Researcher: The target is a DUF721 domain-containing protein from Bacteria candidate phyla.

Target sequence: MNERMKNWQVVEKWAEIVGDRIAEHTRATGVDSKNLFVEVDNPMWQSQLFLMKESIIKKIKKYSVNIKDIKFHIASSSRSSEEHV

Starting nanobody, numbered sequentially along the chain: QVQLVETGGGLVQTGGSLRLSCKASGRISSIDGMGWFRQAPGKERDFVAKISWDDGSTTYADSVKGRFTISRDNASNMVYLLMNNLKPEDTAVYYCAATNLELTNPYSEELYSYWGQGTQVTVSS

The predicted pose of the binder on its target:
């Protein structure tokens, strides 16, 4: 399995990597050669996961050794300032 | 997709011993640790003990150190909590919990994805 496929496997296996509780509040959205990108649904979970970053990266290395960092960001859903519907 | 089932709870007198068991089933290959929490009547759920799959290390709440021992049997996917020298303040519902990650703070129950239904332990004076 080439390196790009291994990196994308991390996105597909996100819930298995972190567990269902954490996956309910997160979504792995993409990956580049070094970084996994993860949306988080609230700041409290973002803070918790930031503290857990090294533990998560250690687990990720079972799938891809190239990912060195995780970028957590709050989902930019229109829900927080919802307008029309 | 992990199910946890506790057994071994019951009524015991002060100074007695019990061993709780937790059987994990389902997608257990992704688990990186298991532990025990307890909830006394009218109180919040508190951490008791955790064992890590990574290095076999154990963590205990101060209130149970020296009296409780957590252990695991990888062949049967069982985790045990041996409780010695039980006291009335140990009375609680005991919950088995599992996490997919090595936790920096094992006390944070929100980081455990899977939970059992609980087993009652009652320590009479």
């Amino acid at each position: 399995m080439n390196e790009r496929m291994k990196n994308w496997q991390v996105v597909e296996k996100w819930a298995e990597i972190v567990g269902d509780r954490i996956a309910e509040h997160t979504r792995a959205t993409g990956v580049d050669s070094k970084n996994l990108f993860v949306e988080v649904d609230n700041p409290m979970w973002q803070s918790q996961l930031f503290l857990m970053k090294e533990s998560i990266i250690k687990k990720i290395k079972k799938y891809s050794v190239n990912i060195k960092d995780i970028k957590f960001h709050i989902a930019s859903s229109s829900r927080s300032s919802e307008e029309h519907v | 997709q992990v199910q946890l089932v506790e057994t071994g709870g019951g009524l015991v007198q002060t100074g007695g011993s019990l061993r709780l068991s937790c059987k994990a089933s389902g997608r257990i290959s992704s688990i990186d640790g298991m532990g025990w929490f307890r909830q006394a009547p009218g109180k919040e759920r508190d951490f008791v003990a955790k064992i890590s799959w990574d290095d076999g290390s154990t963590t205990y709440a101060d209130s149970v150190k020296g009296r409780f021992t957590i252990s695991r049997d990888n062949a049967s996917n069982m985790v045990y909590l041996l409780m010695n020298n039980l006291k009335p303040e140990d009375t609680a519902v005991y919950y088995c919990a599992a996490t997919n990650l090595e936790l920096t703070n094992p006390y944070s129950e929100e980081l455990y994805s899977y939970w059992g239904q609980g087993t009652q332990v009652t320590v009479s004076s």

Modeller: Every structure here is computed, and each effect on binding is a judgement from the predicted interface, not a measurement.

Researcher: The first trial is N100Y, in the binder's CDR3. The asparagine lies against target V18 and G19, hydrogen-bonds to the E16 backbone, and uses its own backbone to bond with K59. How does tyrosine do?

Modeller: It gives a large predicted loss, with no reliable placement of the binder. A bulky ring probably cannot reproduce the small amide's fit against the target backbone.

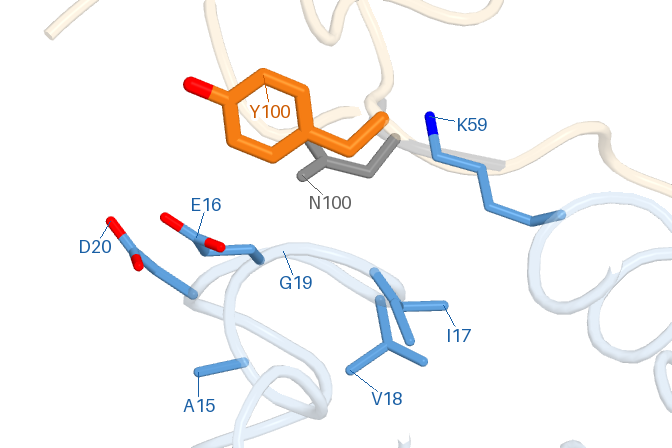
N100Y near target E16, V18, G19 and K59, with the old side chain gray, the new one orange and target residues blue. Each close-up shows one of several predicted models, with close polar atoms joined by dashes; the text goes by what most predictions agree on, which may be fewer bonds.

Researcher: Next door, binder L101 rests on target V18, M52 and I56. What about L101M?

Modeller: That comes out far behind in the prediction, again without a trustworthy pose. Methionine is also hydrophobic, so leucine's particular shape may matter here.

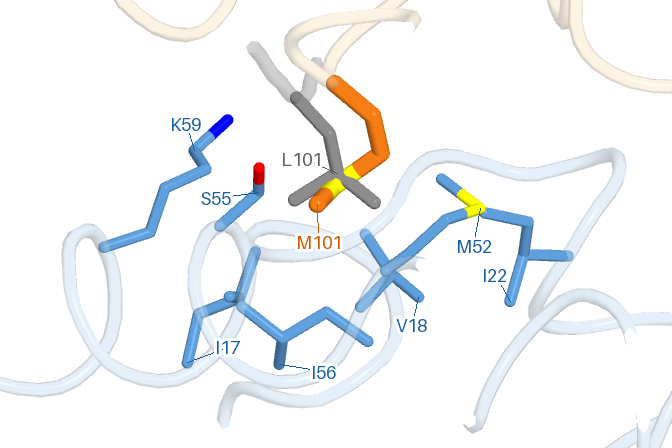
L101M with target V18, M52, I56 and K59.

Researcher: L111G removes a CDR3 side chain that contacts target W45 and M52. What happens?

Modeller: It is a predicted gain, and L111G enters the working design. Glycine only grazes M52, but D32 in the binder's CDR1 now forms salt bridges with target K59 and K62. Meanwhile binder L101 leaves V18 and M52, and binder E110 loses a hydrogen bond to Q48. Extra room or backbone freedom may let the nanobody settle differently.

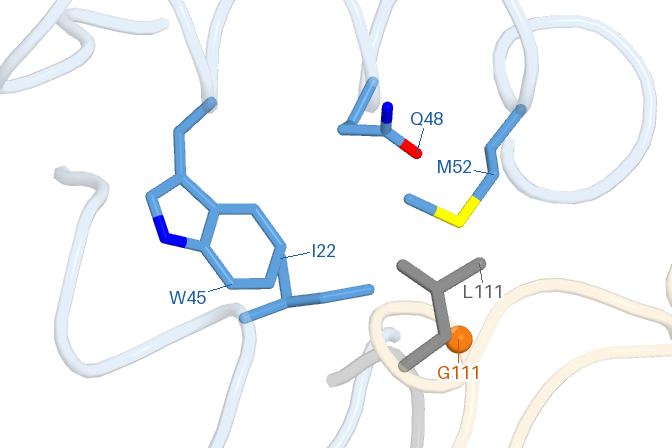
L111G beside target W45, Q48 and M52.

Researcher: Now D32L with S113T. Binder D32 has those salt bridges, while S113 in CDR3 touches target G19 and R21 and hydrogen-bonds to the D20 and R21 backbone.

Modeller: The pair brings a large predicted loss and leaves the pose uncertain. Leucine cannot pair with the lysines, and threonine's methyl could crowd the target backbone. Either might be responsible.

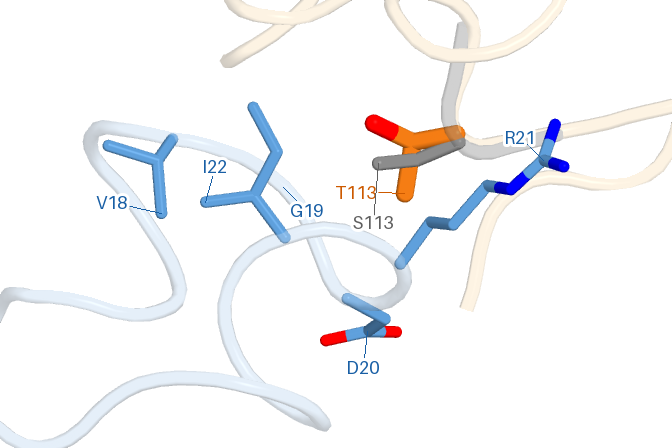
S113T, laid onto the earlier design's pose, near target G19, D20 and R21.

Researcher: And N100G, removing the binder amide that reaches the target's E16 backbone?

Modeller: The prediction puts it far behind, with no dependable complex. Since tyrosine also loses, avoiding bulk seems insufficient. The asparagine's hydrogen bond and close fit probably both contribute.

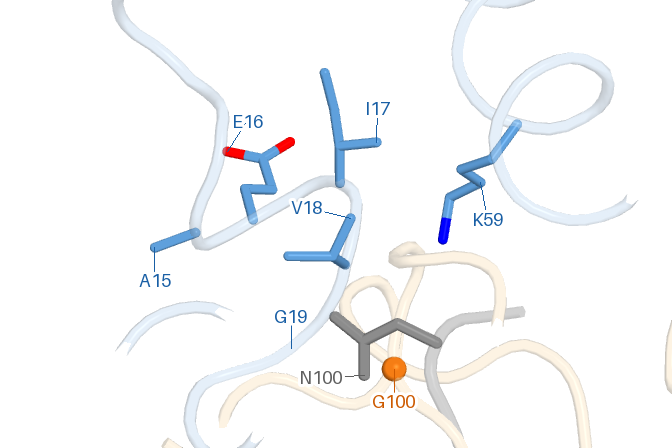
N100G, laid onto the earlier design's pose, near target E16, V18 and G19.

Researcher: The next trial combines E102K and E110W in CDR3. E102 has a salt bridge to target K58 and a backbone hydrogen bond to S55. E110 lies against target W45 and Q48.

Modeller: The prediction is about level, so the working design stays. Binder K102 keeps the backbone bond but loses the salt bridge, while W110 covers W45 and Q48 and also reaches target M44. Added packing might offset the lost charge pair, or neither change may matter much.

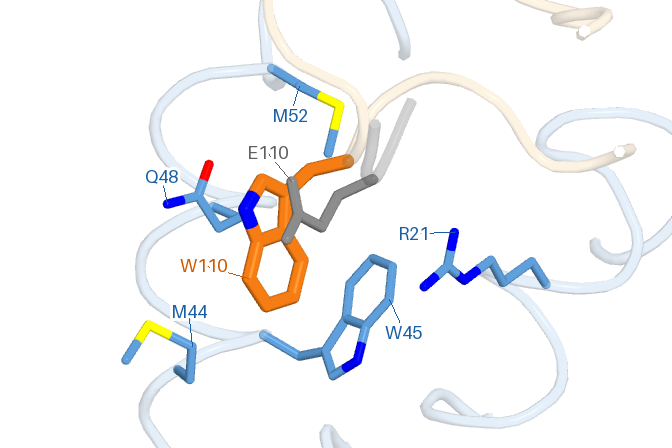
E110W with target M44, W45 and Q48.

Researcher: Binder G111 hardly reaches target M52. What does G111F do?

Modeller: It produces a large predicted loss. The ring does contact target W45, Q48 and M52, but binder D32 loses its salt bridge to K62, and binder L101 trades S55 and K59 for V18. Filling this space appears to disturb a better arrangement elsewhere.

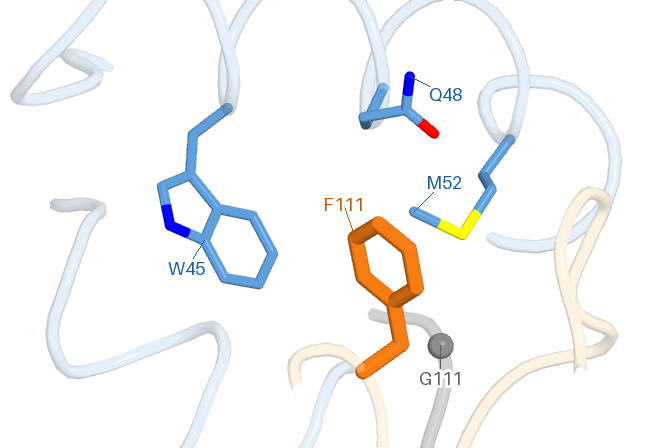
G111F against target W45, Q48 and M52.

Researcher: Take Y112T with Y114I, both in CDR3. Y112 only brushes target R21, whereas Y114 rests on target D20 and hydrogen-bonds to its side chain and backbone.

Modeller: Together they come out far behind in the prediction, with no credible pose. Isoleucine has no hydroxyl to offer D20, and Y112 might support the binder's own loop, but their effects cannot be separated.

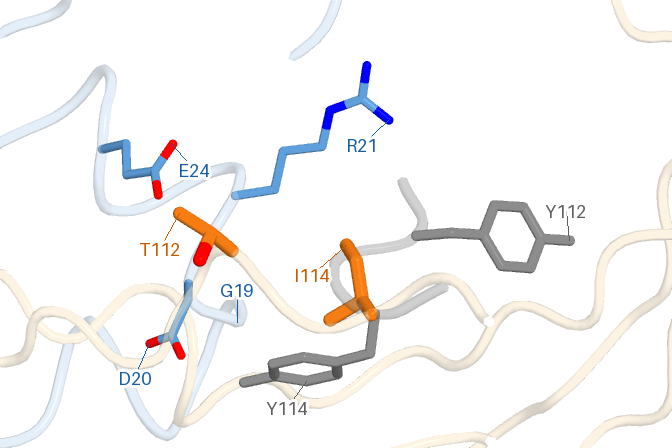
Y114I and Y112T, laid onto the earlier design's pose, near target D20, R21 and E24.

Researcher: What about L101I with L103F? Binder L101 now sits against target S55, I56 and K59, and L103 against M52.

Modeller: A large predicted loss follows. I101 adds target V18 and M52, and F103 adds W45. However, binder E102 stops packing against K58, T104 loses a backbone bond to S55, and E110 leaves Q48. The new shapes may displace the loop, though neither substitution can be singled out.

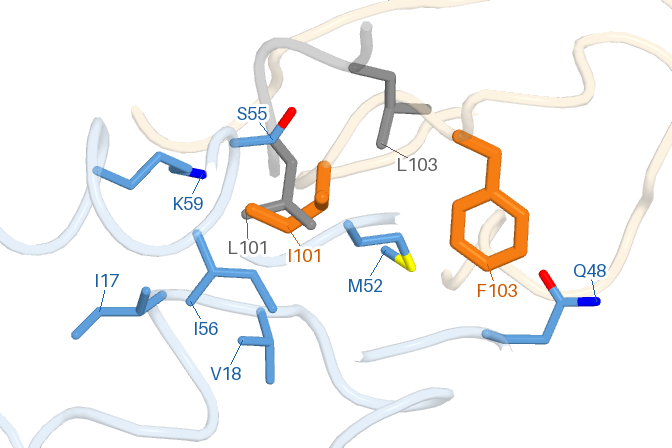
L101I and L103F with target V18, M52, S55, I56 and K59.

Researcher: G111I puts a branched side chain where the binder's glycine skims target M52. How does that fare?

Modeller: It falls far behind in the prediction, and no convincing pose emerges. Leucine, phenylalanine and isoleucine all trail glycine, suggesting that this position needs space or flexibility more than hydrophobic contact.

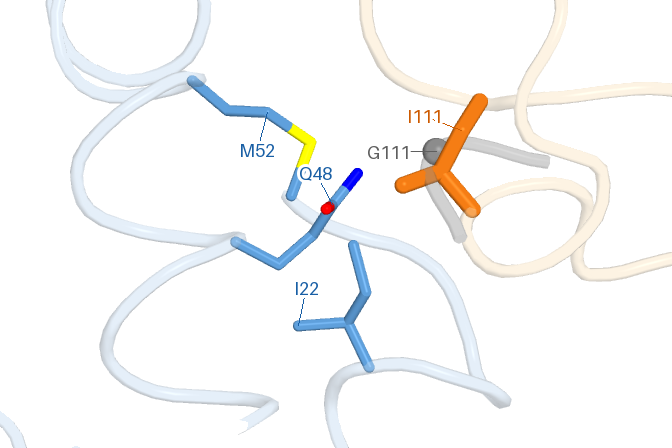
G111I near target I22, Q48 and M52.

Researcher: In CDR1, binder S30 hydrogen-bonds through its backbone to target K59. What does S30D change?

Modeller: This one is a predicted loss. The backbone bond survives, but the new carboxylate sits near target E16. Repulsion between the acids is the likely cost, despite the nearby lysine.

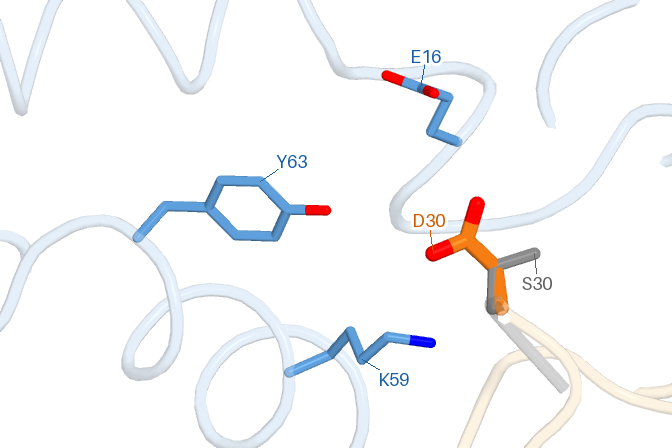
S30D with target E16, K59 and Y63.

Researcher: Next come E110Q and Y114W. Binder E110 touches target W45 and Q48, and Y114 hydrogen-bonds to target D20.

Modeller: The predicted loss is large, and the binder's placement is unresolved. Glutamine removes a charge, while tryptophan replaces the hydroxyl-bearing ring with a bigger one. Disruption at D20 is plausible, but the pair doesn't isolate it.

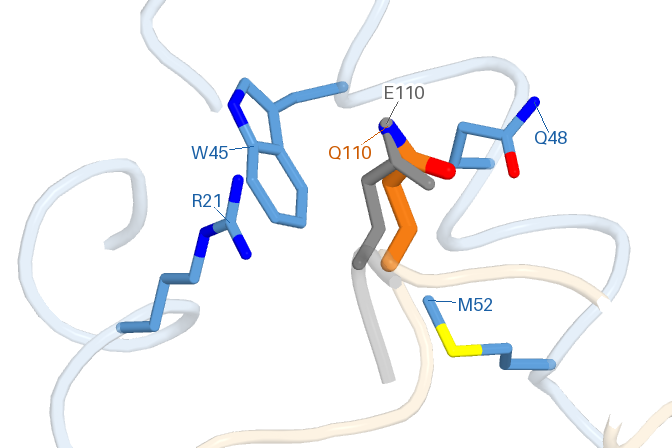
E110Q near target R21, W45 and Q48.

Researcher: And D32E with E110P? Binder D32 pairs with target K59 and K62, while E110 lies on W45 and Q48.

Modeller: They come out ahead in the prediction, and both join L111G in the working design. E32 keeps the salt bridges, and P110 keeps the packing. Binder S113 gains a hydrogen bond to the target's V18 backbone, and binder Y114 now touches G19. Glutamate's longer reach or proline's rigidity could improve the seating, but neither earns the credit alone.

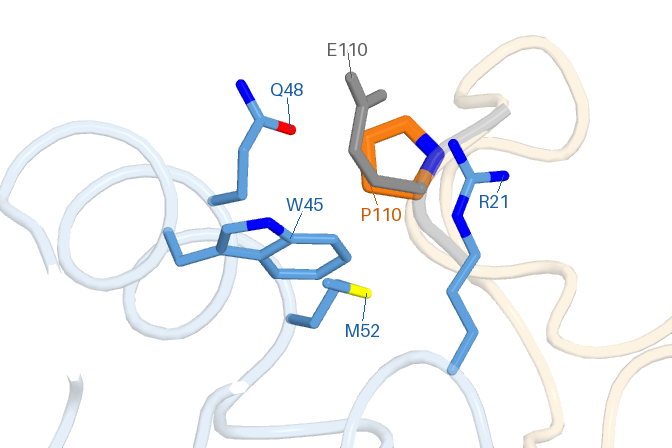
E110P beside target W45, Q48 and M52.

Researcher: Consider N100F with E102R. Binder N100 still bonds to the target's E16 backbone, and E102 now has salt bridges to both K58 and K62.

Modeller: The prediction shows a large loss. F100 lies against E16, V18 and G19 but cannot make the amide's hydrogen bond. R102 gives up the salt bridges and brings positive charge near K62. Both could hurt, although the earlier level result with E102K cautions against blaming charge alone.

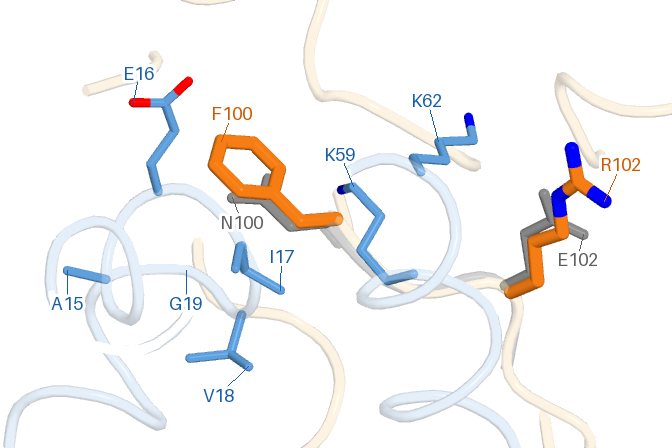
N100F and E102R with target E16, V18, G19, K59 and K62.

Researcher: Binder Y114 covers target G19 and D20 and hydrogen-bonds to D20. How does Y114K compare?

Modeller: It comes out behind in the prediction. Lysine forms a salt bridge with D20, but the tyrosine's hydrogen bonds go, as do those from binder S113 to the target backbone. The ring may help hold its neighbour in place.

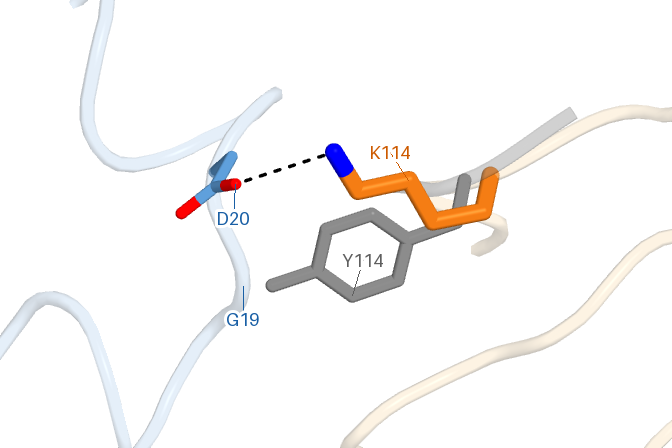
Y114K beside target G19 and D20.

Researcher: That neighbour, binder S113, bonds to the backbone of target V18, D20 and R21. What about S113Y?

Modeller: Tyrosine brings a large predicted loss, without a reliable pose. It retains a hydroxyl, but probably holds it much too far out for a site that serine fits closely.

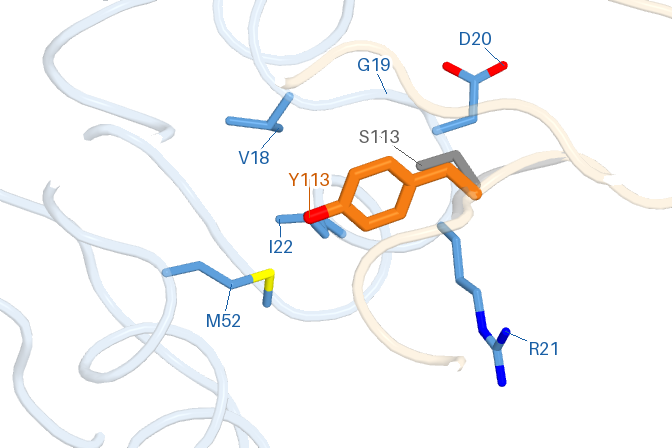
S113Y, laid onto the earlier design's pose, near target V18, G19, D20 and R21.

Researcher: Binder L103 now only lightly touches target M52 and S55. What happens with L103R?

Modeller: It ends up far behind in the prediction. R103 makes a backbone hydrogen bond to S55, and binder T104 gains contact with M52, but the arginine's charge lies near target K58. Repulsion probably outweighs those additions.

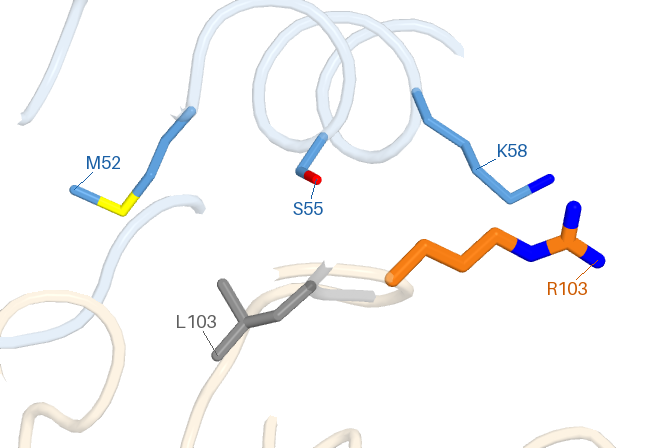
L103R with target M52, S55 and K58.

Researcher: T104G removes a CDR3 side chain that just skims target S55. Does it matter?

Modeller: The prediction is essentially unchanged, and the threonine stays. Glycine skims S55 too. Binder R27 loses a salt bridge to target E16, and binder Y114 leaves G19, apparently at little cost.

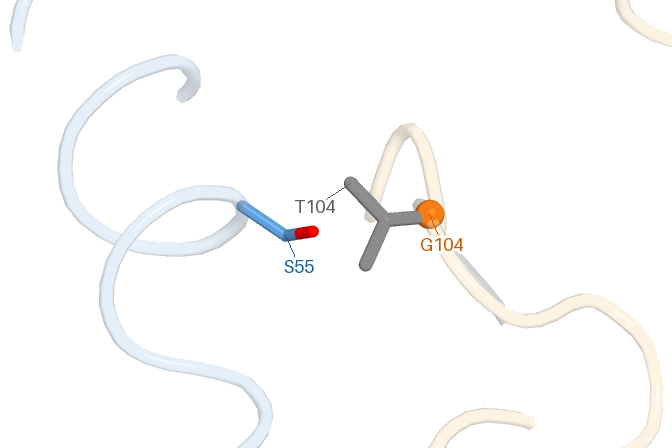
T104G beside target S55.

Researcher: And S108E, where the CDR3 serine makes slight contact with target Q48?

Modeller: Again there is no clear predicted change, so it isn't kept. Glutamate reaches target M52, while the binder's R27 salt bridge, S113 bond to V18 and Y114 contact with G19 disappear. These shifts may simply balance out.

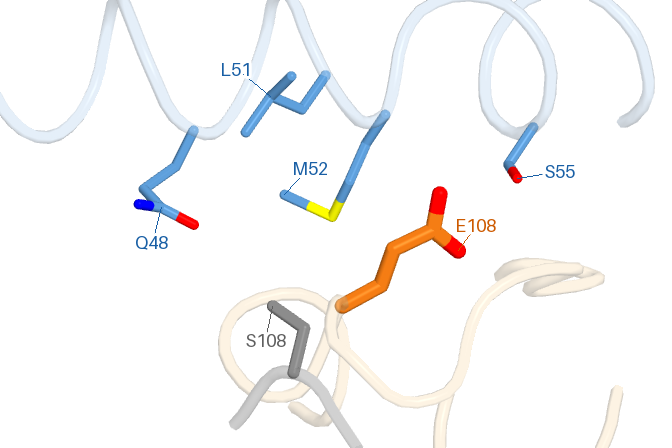
S108E near target Q48, L51, M52 and S55.

Researcher: Which design is best overall?

Modeller: The one carrying D32E, E110P and L111G. It comes out far ahead of the start in the prediction, with a confidently modelled interface.

Final sequence: QVQLVETGGGLVQTGGSLRLSCKASGRISSIEGMGWFRQAPGKERDFVAKISWDDGSTTYADSVKGRFTISRDNASNMVYLLMNNLKPEDTAVYYCAATNLELTNPYSEPGYSYWGQGTQVTVSS

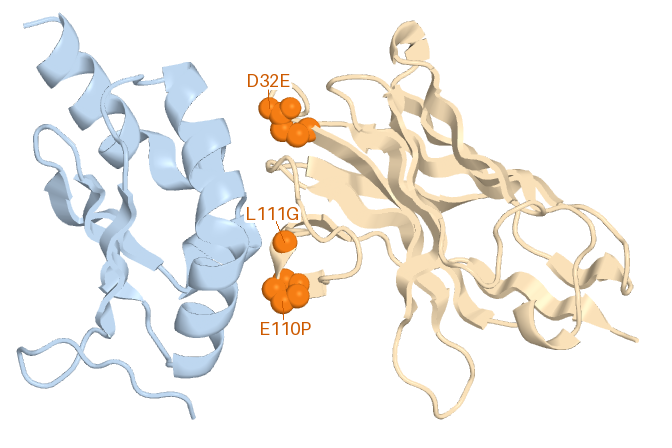
The final complex, with the target pale blue, the binder pale orange and the side chains that differ from the start as orange spheres.

Researcher: What does this target want from a binder?

Modeller: Along the target's E16 to R21 stretch, the predictions favor precise hydrogen bonding: asparagine at binder position 100, serine at 113 and tyrosine at 114. Against the helix bearing S55, I56 and K59, they favor leucine at 101, with leucine also retained at 103. That helix's K58, K59 and K62 pair with binder glutamates at 32 and 102, though the need for those charges is never tested alone.

Near target W45, Q48 and M52, the predictions favor glycine at binder position 111 and accommodate proline at 110, whose gain comes together with D32E. Binder positions 104 and 108 tolerate the substitutions tried. The things to avoid are bulk at 100, 111 and 113, an acid at 30 beside target E16, and a positive charge at 103 beside target K58. Extra hydrophobic contact is no predicted advantage when it unsettles the rest of the interface.